# Reshaping a minibinder for a bacterial peptidyl-prolyl cis-trans isomerase

Our target was a bacterial peptidyl-prolyl cis-trans isomerase: MQELQVEKTQHGQGVQAEKGKMVRVHYVGMLQDGTKFDSSRDRGEPIEFPLGVGYVIPGWDQGIAQLRVGDHARLTIPPHLGYGAGGVPGAIPPNATLIFDVELVDVR

We began with this minibinder: MKYSALATVSLSIEKKRYTAVLKIYPVDGGGEPIKTATAEIPAKSDEMDRDLVEEVLEKAVKKLEKELKKQGIEVDISEIIKFL

In silico complex, binder last:
């Protein structure tokens, strides 16, 4: 069983993400083989949601909570913190490890 | 044929709107969605409201189901949806 890995690839100097706060996040979601399944960058707008309250997969809630505004990070999310044994058939296979390149754009 | 769906719902505090983006995939496909639908509704406050999240999501679901029906595809998207 793999644990969540958070690798900061660029370091920001802004506000620390905090449970209960609204966060704005740009992301590219991929399978381990590099296949992209979703991206806010393709839509040109970050997503904005409350952190740490289960509005997103657990790997996001746990991983983004470690970031501050301006950080870029790669999240490696094991299946139990993502879509588990069920996956999203046709997009995300069963028991997939997910890779997200994320940018924490803002915290409010 | 069976399908799956992946959704995101975002609240833009600055633009005062909820946006739902919904992608549908054939189960045996190659990882690309066959259709994407987007819906928006006005936000009433800076706090995410579960009723409004459900409202914008339902709007996106109905839009996608209508588009798919035009292509001869009938699927109950609410039963197959997964969220980021």

Every structure and outcome here was predicted by computer, and nothing was measured at the bench.

## S4V/Y25L

Let's start on the binder's strands. Ser4 touched target Val88 and Pro89, hydrogen-bonding to the latter's backbone. Binder Tyr25 lay against target Gly90 and Ala91 and bonded to the Phe37 backbone.

Computed binding went down sharply. Both new side chains only grazed the target. Losing two hydroxyl groups probably hurt, though we couldn't separate the swaps.

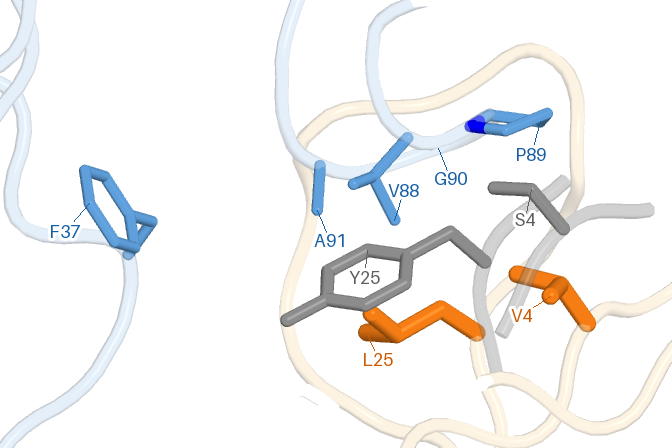
S4V/Y25L, old side chains gray and new ones orange, with target Phe37, Val88, Pro89, Gly90 and Ala91 in blue. Each close-up shows one of several predicted models, with close polar atoms joined by dashes; the text goes by what most predictions agree on, which may be fewer bonds.

## L84Y

The binder's last residue, Leu84, sat among target Tyr27, Trp60 and Phe100, its backbone bonded to target Ile57 and Tyr83.

The predicted effect was strongly negative. Tyrosine kept the backbone bonds but left Trp60 and Phe100 for target Phe37 and Asp38. That aromatic pocket apparently suited a smaller, wholly nonpolar side chain.

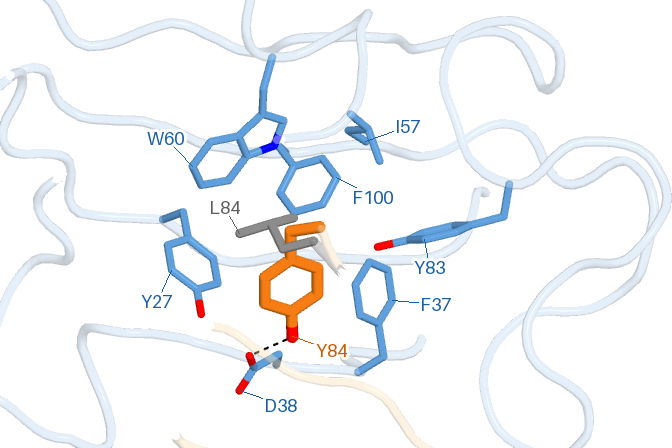
L84Y among target Tyr27, Phe37, Asp38, Trp60 and Phe100.

## A5P/K82D/F83Y

Binder Ala5, on the first strand, brushed target Val88. In the binder's tail, Lys82 touched that same valine and bonded to target Gly87, while the Phe83 backbone bonded to target Tyr83.

Down went computed binding, a long way, and the binder could no longer be placed reliably. Proline may have disrupted the strand, or the charge reversal may have unsettled the tail.

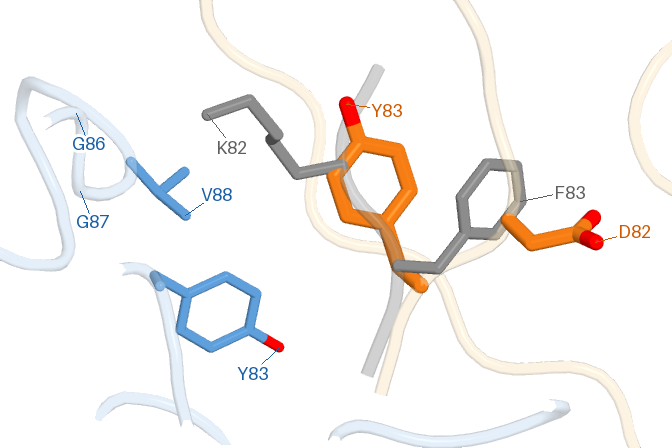
K82D/F83Y laid onto the earlier pose, beside target Tyr83, Gly86, Gly87 and Val88.

## L11Y/G29H

On the binder's first strand, Leu11 touched target Met22 and paired backbones with Glu48. Binder Gly29, in a loop, skimmed target Gly90.

This variant had a large negative predicted effect. Both positions kept their contacts, although binder Val27 lost its backbone bond to Gly90. The contacts explained little of the drop.

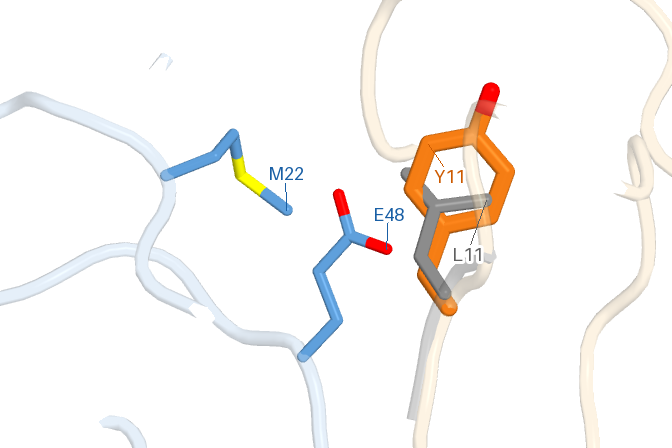
L11Y beside target Met22 and Glu48.

## S10L/D46E

Next door, binder Ser10 rested on target Ile47 and hydrogen-bonded to the Glu48 backbone. The binder's loop residue Asp46 hardly reached target Met22.

Computed binding went far down. Leu10 still touched Ile47 but lacked the bond, and Glu46 found no stable partner. The missing hydroxyl was a plausible cause, though not an isolated one.

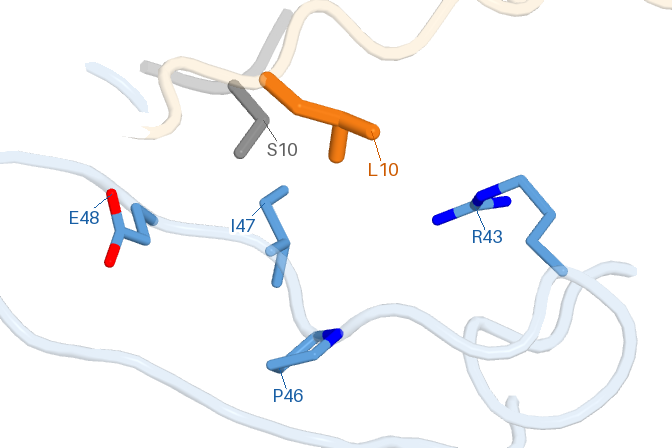
S10L with target Arg43, Pro46, Ile47 and Glu48.

## T8V

On the same strand, Thr8 made only glancing contact with target Tyr27, Asp38 and Arg43.

Computed binding went up, and this variant became our baseline, the design that subsequent swaps built on. Valine settled against target Ile47. It has threonine's shape with a methyl replacing the hydroxyl, which likely suited that greasy neighbor.

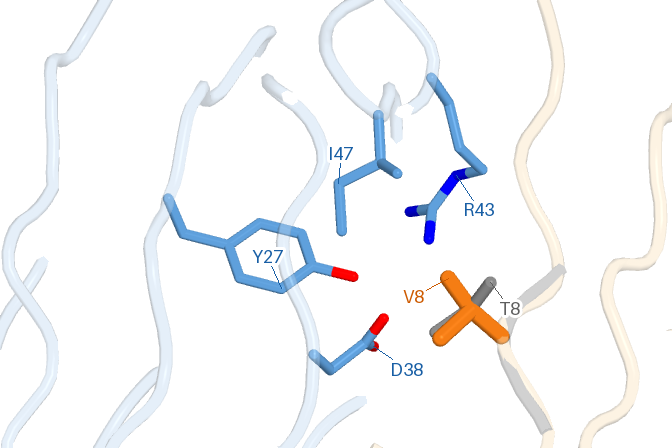
T8V with target Tyr27, Asp38, Arg43 and Ile47.

## V21E

Val21, on the binder's second strand, leaned on target Arg43. What would an acid do there?

The predicted effect was heavily negative. Glu21 formed a salt bridge with Arg43, but also sat near target Asp38, and binder Ser4, Leu6 and Val8 each lost some packing. Repulsion and a disturbed strand probably outweighed the new pair.

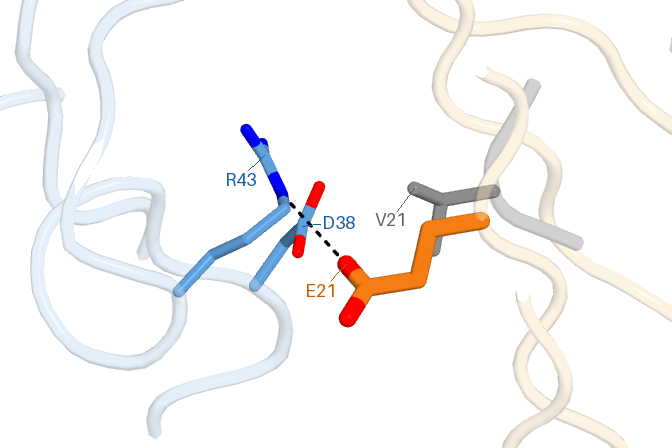
V21E with target Asp38 and Arg43.

## G29Y/M48W

Now two binder loops: Gly29 skimmed target Gly90, and Met48 lay across target Phe49, Pro50 and Tyr55.

Here computed binding went down. Tyr29 added no real contact. Trp48 also reached target Met22, but binder Ile13 lost its packing on target Glu48, as did binder Val53 on Tyr55. Perhaps the bulky ring displaced its neighbors.

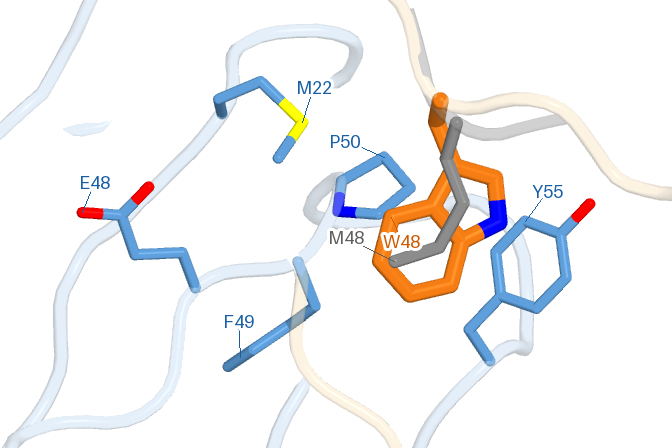
M48W with target Met22, Glu48, Phe49, Pro50 and Tyr55.

## L84D

We returned to binder Leu84, nestled against target Tyr27, Trp60 and Phe100.

Computed binding went down steeply, with no trustworthy bound arrangement left. Burying a charge among aromatic rings is costly, which likely explained the loss.

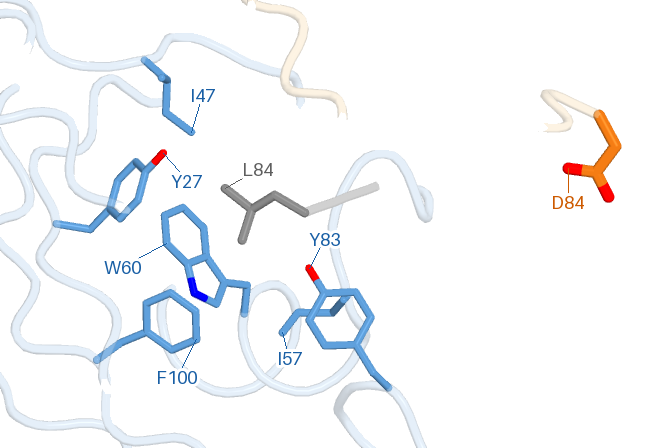
L84D laid onto the earlier pose, among target Tyr27, Ile57, Trp60 and Phe100.

## P26E/V27A

At the end of the binder's second strand, Pro26 brushed target Pro89 and Gly90. Its neighbor Val27 touched Pro89 and paired backbones with Gly90.

The predicted effect was positive, so both swaps joined T8V in the baseline. Glu26 remained peripheral, and Ala27 kept only the backbone bond. Nothing in those contacts accounted for the gain.

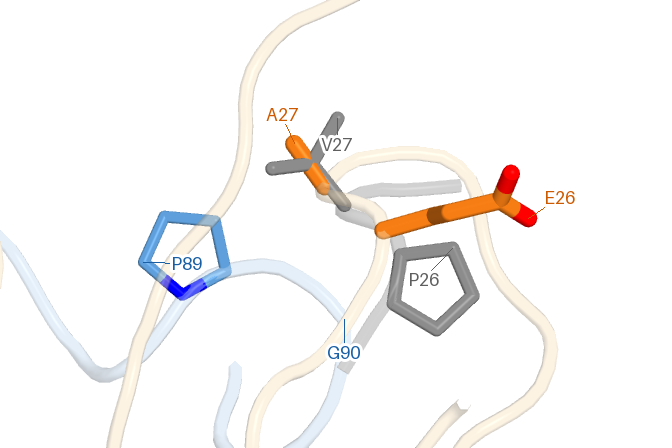
P26E/V27A beside target Pro89 and Gly90.

## S4G

Binder Ser4 still touched target Val88 and Pro89 and bonded to the Pro89 backbone.

The swap sent computed binding far down. Glycine scarcely met Pro89, and hydrogen bonds from binder Ser10 and Lys23 vanished too. Without a bond to Pro89, the sheet may have shifted.

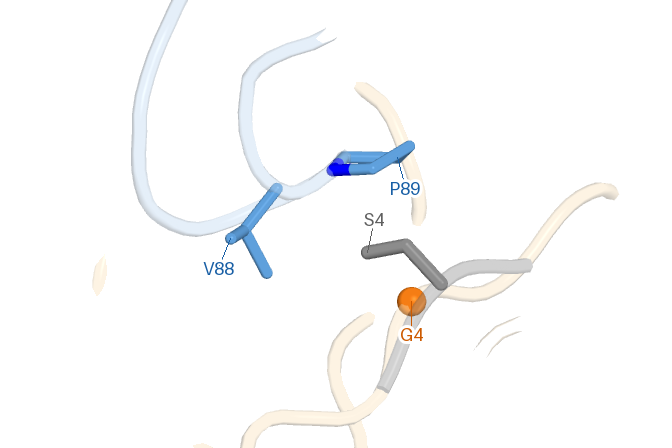
S4G beside target Val88 and Pro89.

## I13D/A27N/L84M

Ile13, in a binder loop, touched target Met22, Glu48 and Arg108. Binder Ala27 bonded to target Gly90, and Leu84 occupied the aromatic pocket.

Together, the swaps had a negative predicted effect. Asp13 lost packing on Met22 and Glu48, Asn27 picked up target Pro89, and Met84 kept leucine's contacts. An acid near Glu48 or a floppier pocket residue could have been responsible.

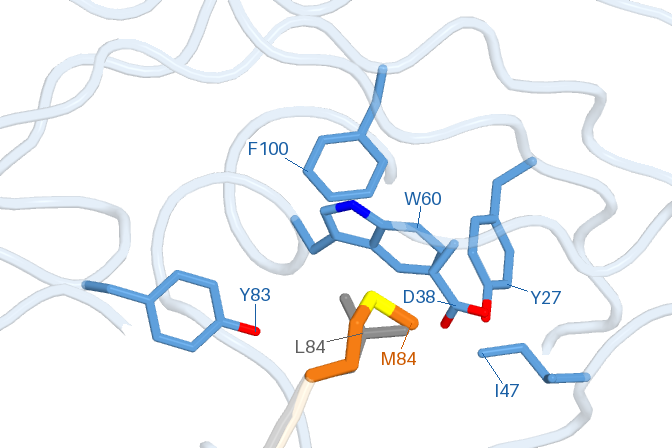
L84M among target Tyr27, Trp60, Tyr83 and Phe100.

## S10I/L11K/S12H

Back on the first strand, binder Ser10 and Leu11 both bonded to the target's Glu48 backbone, touching Ile47 and Met22 respectively. Binder Ser12 grazed target Glu45 and Glu48.

Computed binding went down by a wide margin. Ile10 reached target Arg43 and His12 bonded to Glu45, but both bonds to Glu48 disappeared. The added contacts apparently couldn't replace that strand pairing.

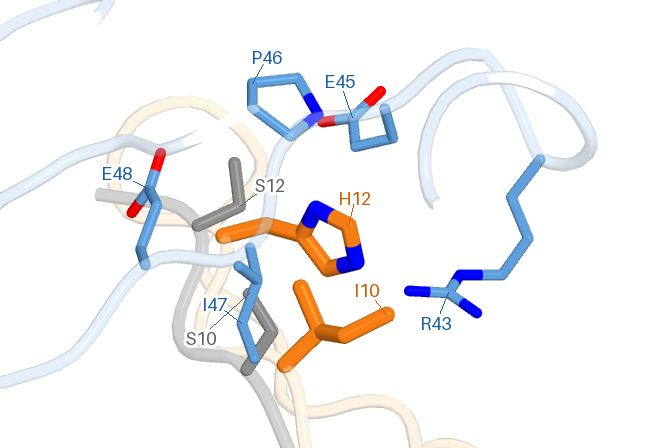
S10I/S12H with target Arg43, Glu45, Ile47 and Glu48.

## D46S/M48F

In this baseline, binder Asp46 formed a salt bridge with target Arg108, while binder Met48 covered target Phe49, Pro50 and Tyr55.

Computed binding stayed about level, and the baseline stood. Ser46 held Arg108 through its backbone, and Phe48 traded Phe49 for target Met22, which binder Leu11 and Ile13 let go. Gains and losses may have canceled.

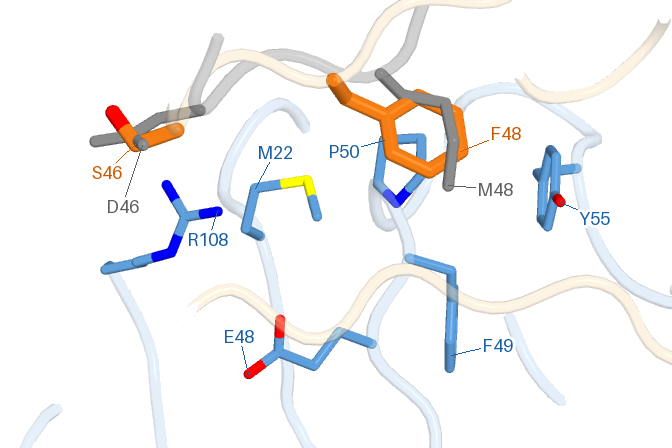
D46S/M48F with target Met22, Phe49, Pro50, Tyr55 and Arg108.

## S4G/S12N/I13S

Recall that binder Ser4 bonded to target Pro89, Ser12 brushed target Glu45 and Glu48, and Ile13 lay against target Met22, Glu48 and Arg108.

Up went computed binding, and all three swaps entered the baseline. Asn12 hydrogen-bonded to Glu45, Ser13 bonded to target Arg24 and Glu48, and binder Glu14 gained a salt bridge with Arg24. Polar residues plausibly suited this charged patch.

Notice that Gly4, so costly alone, now paired backbones with Pro89. Its effect seemed to depend on its company, so no single swap earned the credit.

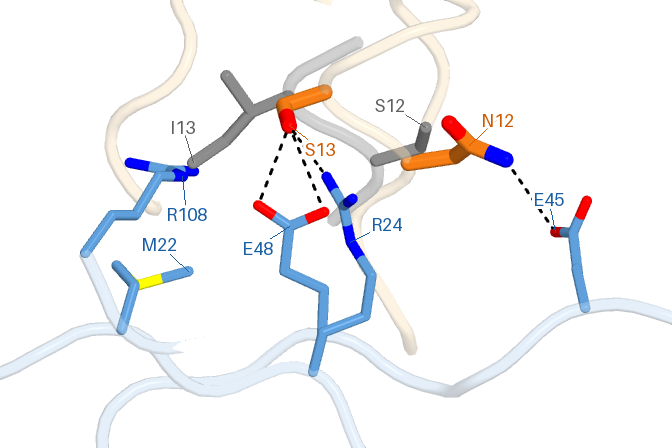
S12N/I13S with target Met22, Arg24, Glu45, Glu48 and Arg108.

## L11K/M48K/E74V

Binder Leu11 paired with target Glu48, and binder Met48 now spanned target Met22, Phe49, Pro50 and Tyr55. Binder Glu74 had no lasting contact.

The predicted effect was negative. Lys11 kept the backbone bond and Val74 stayed clear, but Lys48 left its patch, and binder Arg17 and Asp46 lost their links to target Glu45 and Arg108. A charge facing that nonpolar surface was the likeliest problem.

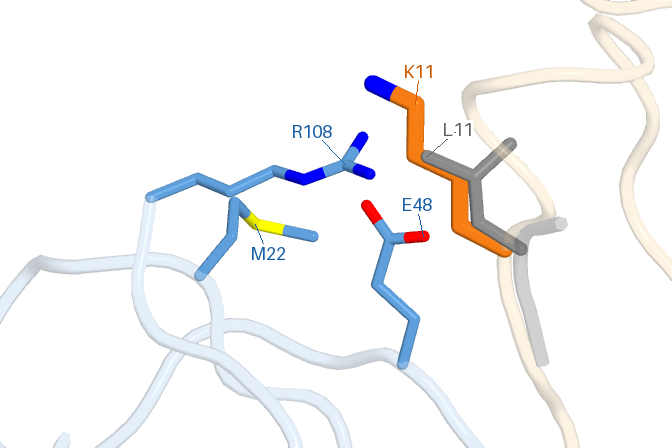
L11K with target Met22, Glu48 and Arg108.

## S4G/T8V/S12N/I13S/P26E/V27A

These swaps made up the best design, whose computed binding stood far above the start, with a confidently predicted interface: MKYGALAVVSLNSEKKRYTAVLKIYEADGGGEPIKTATAEIPAKSDEMDRDLVEEVLEKAVKKLEKELKKQGIEVDISEIIKFL

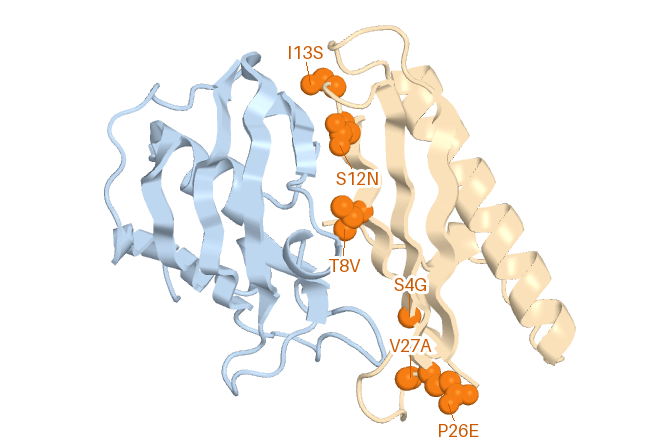
The final complex, target pale blue and binder pale orange, with side chains changed from the start as orange spheres.

So what did this target want? The predictions favored nonpolar side chains of modest size at three binder positions: leucine at 84 in the aromatic pocket, valine at 8 against target Ile47, and methionine at 48 over target Phe49, Pro50 and Tyr55. Phenylalanine at 48 was tolerated alongside D46S.

They also favored hydrogen bonds to the target's backbone, from binder Ser10 and Leu11 to Glu48, and from binder position 4 to Pro89. Small polar residues at 12 and 13 fared well together, facing target Arg24, Glu45 and Glu48.

They argued against tyrosine or aspartate at 84, glutamate at 21, and glycine at 4 as a lone swap. With less certainty, because other swaps came along, they disfavored larger hydrophobic residues at 10 and lysine or tryptophan at 48.